Editing a nanobody against the P2 subunit of phenol 2-monooxygenase

The target is the P2 subunit of Pseudomonas phenol 2-monooxygenase: MSLVFIVLQDNDNARYLVEGIVEDNPQAKVLHQPALIRIEAENRLEIRRDTMEEKFGRTWDVQEMLVDVITIGGNVDEDEERFVLEWKN

The starting nanobody, numbered sequentially along its chain, is: EVQLVESGGGLVQTGGSLRLSCTASGSPIRDLPMGWYRQVPGTQYELVAGILNSSYIVYEDSVKGRFTISRDNAKNTLYLQMNSLKPEDTGMYYCAGYDLSREDLSWGQGTQVTVSS

In silico complex, binder last:
């Protein structure tokens, strides 16, 4: 059992990102810090393009998110539809 | 507390190369998430290249294949090798590091890169 996480800049995009991440990862915990948002979960976080397009109300891709990301904890498995954090054993 | 100092900026012609350095003091940068950011006038800082953890490196689409981020832990220094420079690469480049124990960012003061046609 391993904790994965993503740390975001607390900017205008972050509100939509947090909503989309929490929707697809209902066990995730969101920790607000003065200028940063940390989202963590046990074992796995999955960030889905289709969910984000719904939240942003427009087309969206995974690479667009990366300019808002400060750090991540987990091995990345990504394609055009999803960005997944999960430690490989 | 980590302190970051950038160097290596300057004026260069289109197609030229620069290597930016970011030397840390106060703490080792080993395993520290770090990145290079640039400021586009009138906007927020944009990530150019980042080491988000020990095994994941990200590049902004416009610099992929031209820029390379690297780190020398023995010299406590983060680098950005910038090749095939274009006028649109002009900007103030900043080094930033995320201290996992403090859960806070440290920023350098920036180094100017100007690419002439």
């Amino acid at each position: 059992m391993s904790l994965v996480f993503i740390v975001l800049q607390d900017n205008d995009n972050a509100r939509y990102l947090v909503e989309g991440i929490v929707e697809d990862n209902p066990q995730a915990k969101v920790l607000h810090q003065p200028a940063l948002i940390r989202i963590e979960a046990e074992n796995r976080l999955e960030i889905r393009r289709d969910t984000m397009e719904e939240k942003f109300g427009r087309t969206w891709d995974v690479q667009e998110m990366l300019v808002d990301v400060i750090t991540i904890g987990g091995n990345v498995d990504e394609d055009e539809e999803r960005f997944v954090l999960e430690w490989k054993n | 507390e980590v302190q970051l100092v950038e160097s290596g900026g300057g004026l260069v012609q289109t197609g030229g190369s620069l290597r930016l350095s970011c030397t840390a003091s106060g703490s080792p940068i080993r395993d520290l998430p770090m990145g290079w950011y640039r400021q586009v006038p009138g906007t927020q800082y944009e990530l150019v290249a980042g080491i988000l953890n020990s095994s994941y490196i990200v590049y902004e689409d416009s610099v992929k294949g031209r820029f390379t981020i690297s780190r020398d832990n023995a010299k406590n220094t983060l680098y950005l090798q910038m090749n095939s420079l274009k006028p649109e690469d002009t900007g103030m480049y900043y080094c930033a590091g995320y201290d996992l124990s403090r859960e806070d960012l440290s920023w350098g003061q920036g180094t100017q890169v100007t690419v002439s046609s």

Every structure and outcome here is computed, and none has been checked by experiment.

Trial 1 makes the edit L52R in the starting design, our first parent. The binder's Leu52, in CDR2, packs against the target's Val69 and Ile72 and forms backbone hydrogen bonds with Thr71 and Ile72. The variant's predicted affinity sinks far below the parent's, and no reliable pose emerges. A long, charged arginine is probably ill suited to this hydrophobic spot.

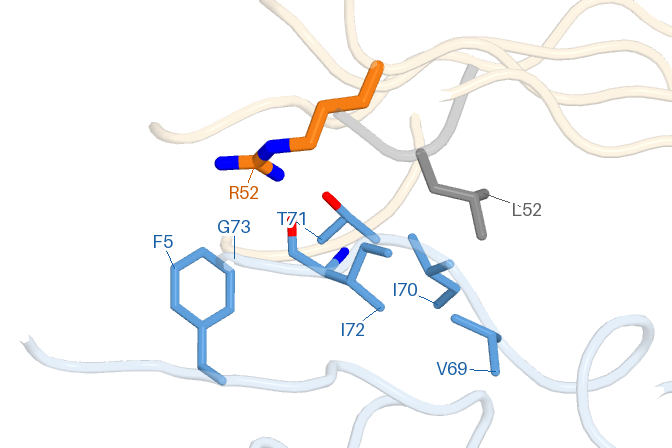
L52R overlaid on the parent's pose near Val69, Thr71 and Ile72, with the old side chain gray, the new one orange and target residues blue. Throughout, dashed lines are the polar contacts of just the one model drawn; the text follows the consensus of the predictions, so the two can differ.

Trial 2 pairs L52Y with S55R. Leu52 lies against the target's Val69 and Ile72, while Ser55, also in CDR2, only grazes the target's Asn75. Given these edits, the model expects greatly diminished binding and cannot place the binder with confidence. Tyrosine may be too bulky for position 52, but the arginine could equally be responsible.

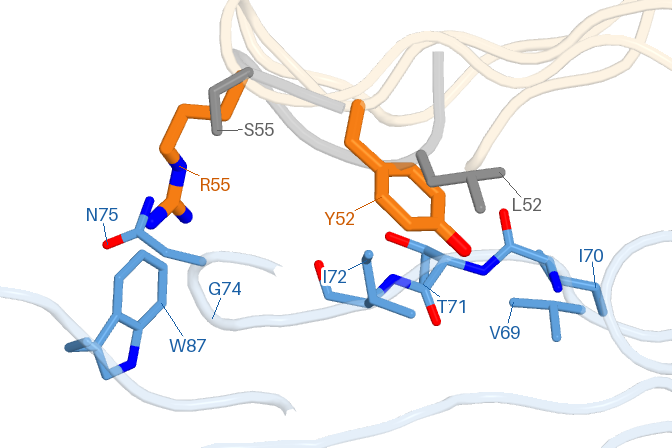
L52Y and S55R overlaid on the parent's pose, with the target's Val69, Ile72 and Asn75.

Trial 3 combines Y98M and D104F in CDR3. Tyr98 rests on the target's Val7, Leu36, Ile70 and Thr71, and Asp104 brushes Leu36. Predicted affinity for the target is much worse, with no dependable pose. A flexible methionine may fail to replace the broad ring, though its effect cannot be separated from that of the phenylalanine.

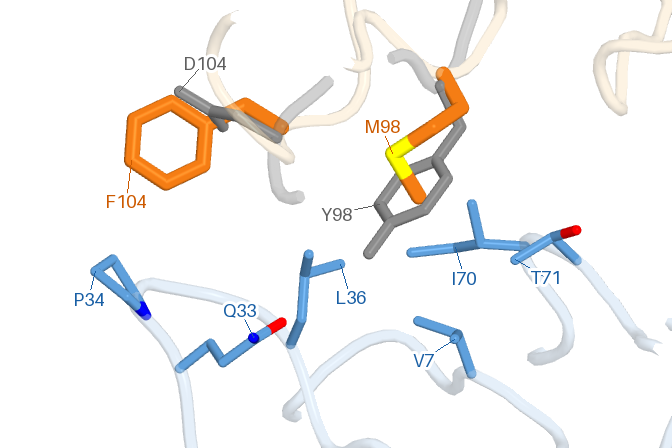
Y98M and D104F beside the target's Val7, Leu36, Ile70 and Thr71.

Trial 4 brings S55F and L105I. Ser55 has only its slight touch on the target's Asn75, and Leu105, in CDR3, packs against the target's Leu36 and Ile70. The variant's affinity probably rises far above the parent's, and it becomes the new parent.

Phe55 now reaches the target's Trp87, while Ile105 keeps the leucine's partners. The binder's framework joins in too: Tyr37 packs on the target's Ile70 and hydrogen bonds to the backbone of Val69, and Tyr45 makes a backbone hydrogen bond with the target's Gln9. The gain may come from added hydrophobic contact or from better seating of the whole binder, and neither edit can claim it alone.

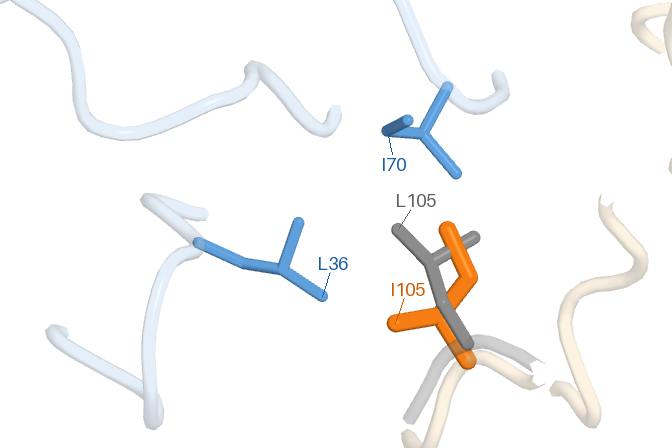
L105I with the target's Leu36 and Ile70.

Trial 5 tests I105V, shortening the side chain that lies on the target's Leu36 and Ile70. The model expects far weaker binding and offers no trustworthy pose. Valine is branched like isoleucine but has one carbon less, so this patch seems to need the reach of a leucine or isoleucine.

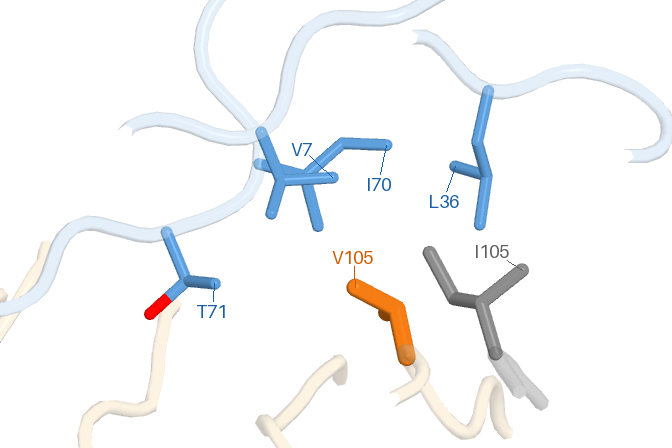
I105V near the target's Leu36 and Ile70.

Trial 6 joins F55T and Y56F in CDR2. Phe55 contacts the target's Trp87. Tyr56 lies against the target's Ile72, Val76, Glu78 and Phe83 and hydrogen bonds to Glu78. Predicted affinity worsens sharply, and the pose is uncertain. The pair removes both a large hydrophobic side chain and the hydroxyl available to Glu78, and either loss could matter.

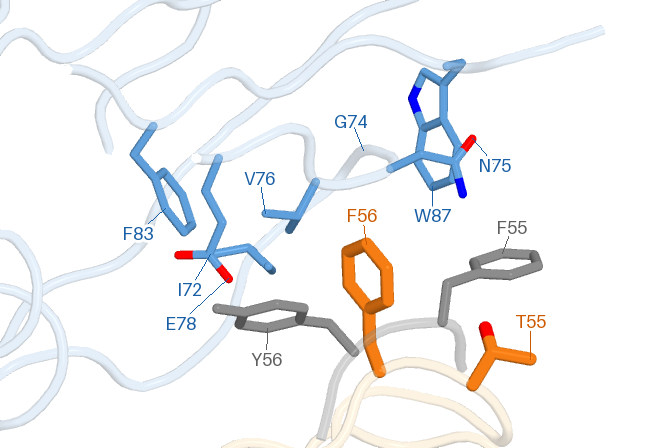
F55T and Y56F overlaid on the parent's pose, with the target's Ile72, Glu78 and Trp87.

Trial 7 introduces Y56W and I105N. Tyr56 offers its ring and hydroxyl to the target surface around Ile72 and Glu78, and Ile105 covers the target's Leu36 and Ile70. The variant's affinity probably falls far below the parent's, and no convincing complex appears. Tryptophan may crowd the tyrosine's site, or polar asparagine may be a poor partner for the hydrophobic patch.

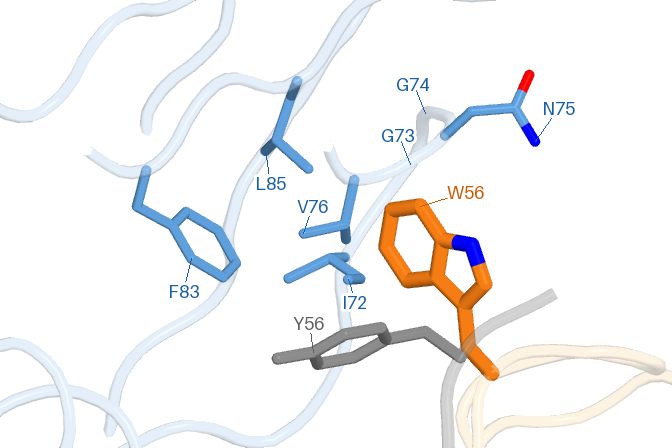
Y56W overlaid on the parent's pose, with the target's Ile72, Val76 and Phe83.

Trial 8 is L100M, at a CDR3 residue that packs against the target's Phe5. Given this edit, the model expects diminished binding. Met100 still meets Phe5, but the binder's Ile105 loses contact with the target's Leu36. The more flexible side chain may let the loop shift, which would show how an edit can keep its own contact and disturb another.

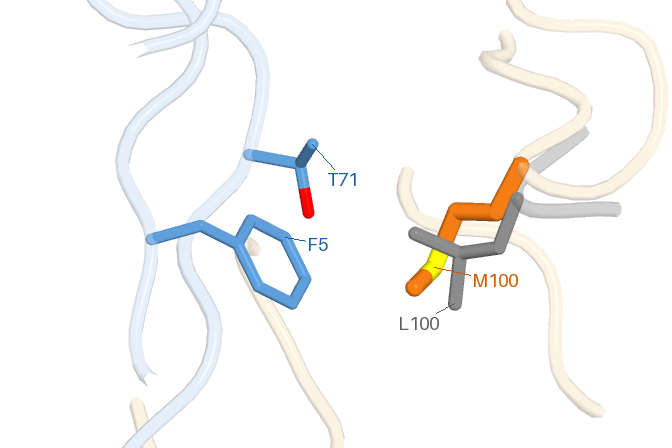
L100M with the target's Phe5 and Thr71.

Trial 9 makes the edit Y98F. In this parent, Tyr98 packs on the target's Val7, Leu36, Ile70 and Thr71 and also hydrogen bonds to the target's Gln33. Predicted affinity is much worse, and the binder has no settled pose. Only the hydroxyl has gone, so the ring alone appears insufficient. The bond to Gln33 may be part of the reason, although the starting design manages without it.

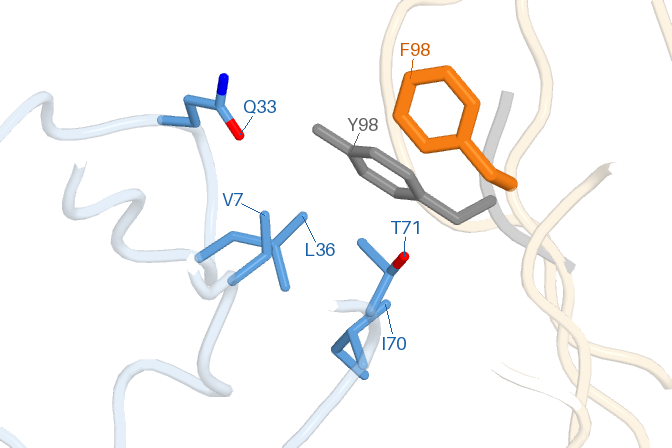
Y98F overlaid on the parent's pose, with the target's Gln33, Leu36 and Ile70.

Trial 10 couples P33T with Y98W. The binder's Pro33, in CDR1, sits against the target's Thr71, which Tyr98 also touches along with Val7, Leu36 and Ile70. The variant's predicted affinity drops far below the parent's, without a credible pose. Both edits change the shape presented to Thr71, so crowding is plausible, but we cannot assign it to either.

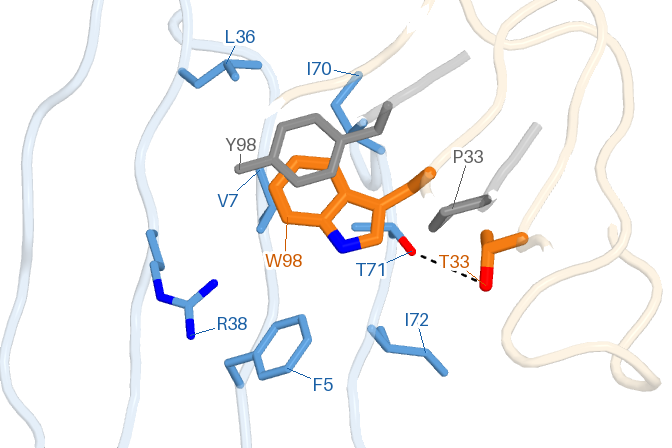
P33T and Y98W near the target's Val7, Leu36, Ile70 and Thr71.

Trial 11 combines F55L and V58W in CDR2. Phe55 rests on the target's Trp87, and Val58 on the target's Leu66. Given these edits, the model expects improved binding, and both are carried forward.

Trp58 spreads over the target's helical residues Gln63, Leu66 and Val67 and hydrogen bonds to Gln63. Leu55 only skims the target's Asn75 and Trp87. Elsewhere, the binder's Gln44 gains a hydrogen bond to the target's Asn11, and Tyr56 loses the target's Phe83. Tryptophan's broad ring and hydrogen bond donor offer an appealing explanation, though this trial does not isolate them.

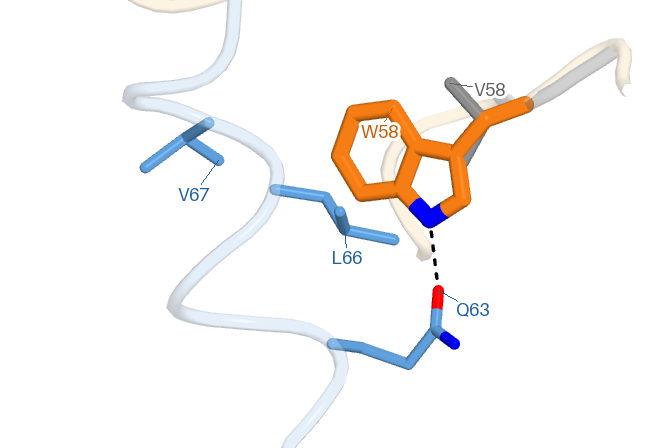
V58W with the target's Gln63, Leu66 and Val67.

Trial 12 tests P33S, replacing the proline that packs against the target's Thr71. Predicted affinity for the target improves, and this variant becomes the parent.

Ser33 hydrogen bonds to Thr71. The binder's Glu103 trades its hydrogen bond with the target's Gln33 for a salt bridge with Arg38, and the bond from the binder's Gln44 to the target's Asn11 disappears. A small hydroxyl side chain probably suits Thr71 better than proline does, and the new charge pair may help.

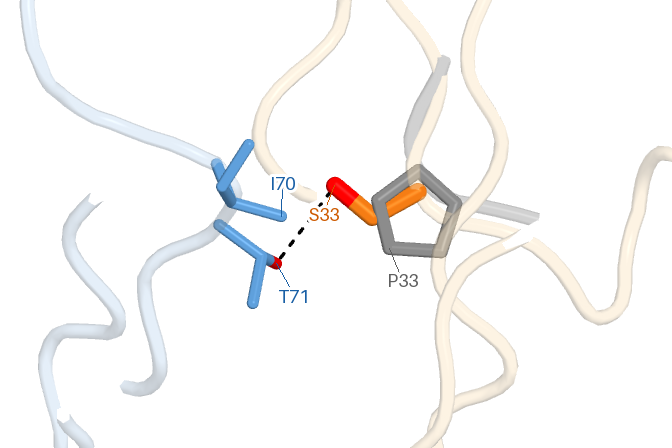
P33S with the target's Ile70 and Thr71.

Trial 13 pairs W58V with L100E. Trp58 covers the target's Gln63, Leu66 and Val67, and Leu100 contacts the target's Phe5. The variant's affinity probably sinks below the parent's.

Val58 reaches only Leu66, while Glu100 keeps Phe5 and forms a salt bridge with the target's Arg38. The binder's Leu52 gains packing on the target's Thr71 but loses its backbone bond there and its contact with Val69, and the binder's Asn53 loses a bond to the target's Gly74 backbone. The new salt bridge and scattered smaller gains apparently cannot offset a looser CDR2, though either edit may contribute.

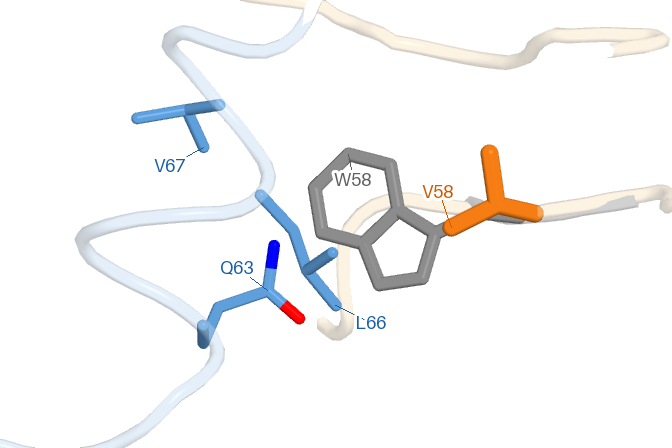
W58V with the target's Gln63, Leu66 and Val67.

Trial 14 brings W58S and Y98L. Trp58 lies on the target's helix around Leu66, and Tyr98 on its strand residues Val7, Leu36, Ile70 and Thr71. The model expects greatly diminished binding and finds no reliable pose. Removing both rings probably leaves too much surface uncovered, but their separate costs are unknown.

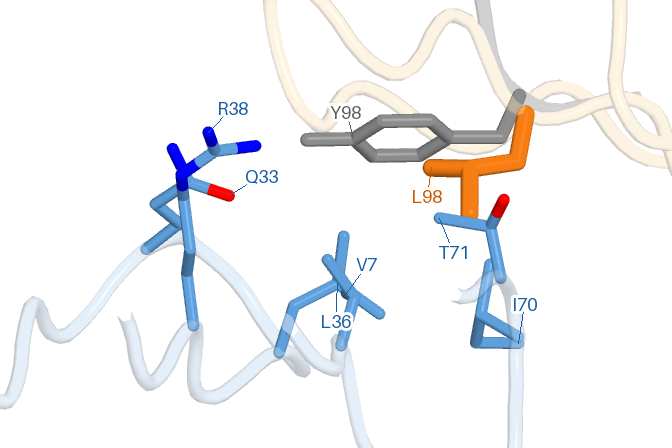
Y98L overlaid on the parent's pose, with the target's Val7, Leu36, Ile70 and Thr71.

Trial 15 is L100F, at the leucine beside the target's Phe5. Predicted affinity is roughly maintained, and the parent stays. Phe100 touches both Phe5 and Thr71 of the target. The binder's Glu103 regains its bond to the target's Gln33, while Leu52 loses the target's Val69. There seems to be room for a ring here, with gains and losses about balancing.

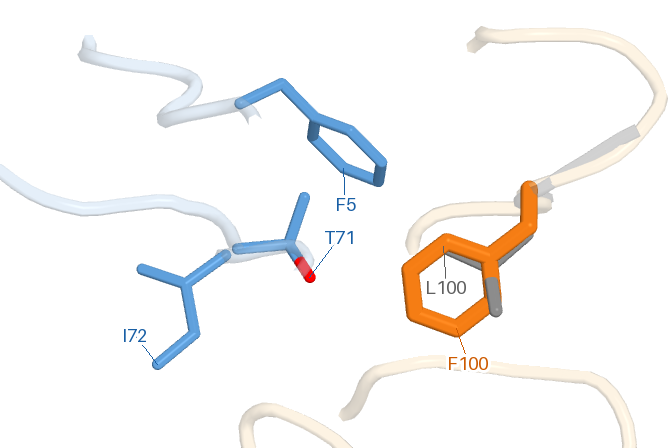
L100F with the target's Phe5, Thr71 and Ile72.

Trial 16 makes the edit L52G. Leu52 packs against the target's Val69 and Ile72 and has a backbone hydrogen bond with Thr71. The variant's affinity probably falls far below the parent's, and its pose is unresolved. Glycine removes the packing and makes the backbone more flexible. Taken with the arginine result, this suggests a site that needs a hydrophobic side chain of moderate size.

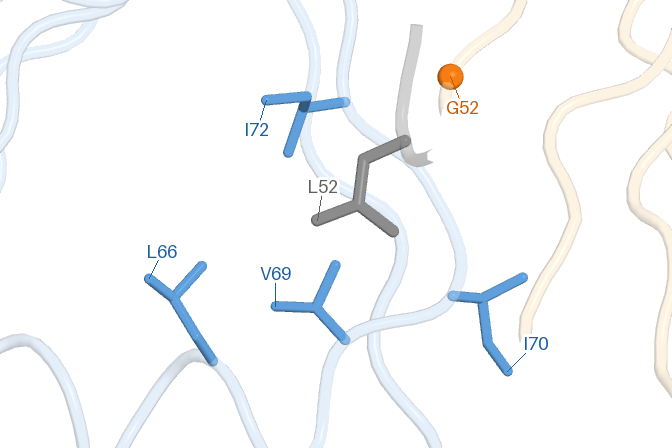
L52G overlaid on the parent's pose, with the target's Val69 and Ile72.

Trial 17 tests S33V, at the serine that hydrogen bonds to the target's Thr71. Given this edit, the model expects much weaker binding and cannot dock the binder convincingly. Valine lacks the hydroxyl, but so does the tolerated proline, so its branched shape may also be at fault. That would fit the earlier result with threonine, although Y98W accompanied it.

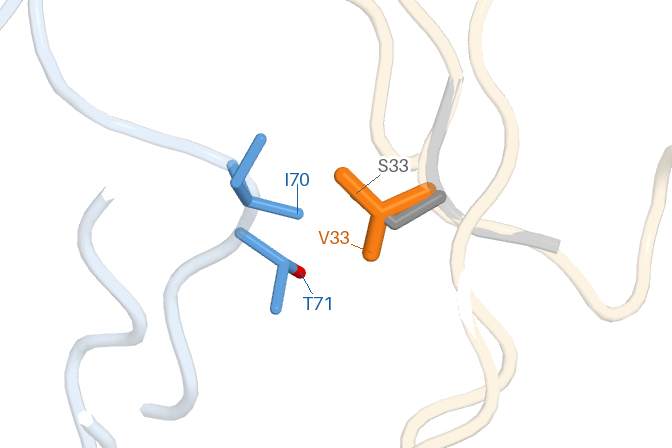
S33V with the target's Ile70 and Thr71.

The best design overall comes from trial 12. It carries P33S, S55L, V58W and L105I, has a confidently modelled interface, and is predicted to bind far better than the start. Its sequence is: EVQLVESGGGLVQTGGSLRLSCTASGSPIRDLSMGWYRQVPGTQYELVAGILNSLYIWYEDSVKGRFTISRDNAKNTLYLQMNSLKPEDTGMYYCAGYDLSREDISWGQGTQVTVSS

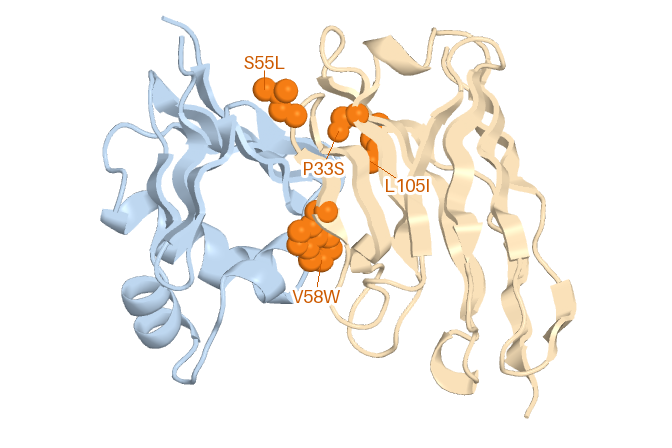
The final complex, with the target pale blue, the binder pale orange and side chains that differ from the start as orange spheres.

For this target, the predictions favor close hydrophobic packing around its Val69 to Ile72 stretch and nearby Leu36. On the binder, that means leucine at 52, tyrosine with its hydroxyl at 98, and isoleucine or leucine at 105, supported by framework Tyr37. They favor a small serine at 33 to hydrogen bond with the target's Thr71, and leucine or phenylalanine at 100 against its Phe5.

With less certainty, since these positions change only in pairs, they favor tryptophan at 58 on the target's helix, tyrosine at 56 beside its Glu78, and a hydrophobic residue at 55 near its Trp87. The binder's Glu103 provides a charge partner for the target's Arg38. The predictions argue against arginine or glycine at 52, replacing Tyr98, shortening 105, valine at 33 and methionine at 100, and against assuming that an extra salt bridge will repay lost packing.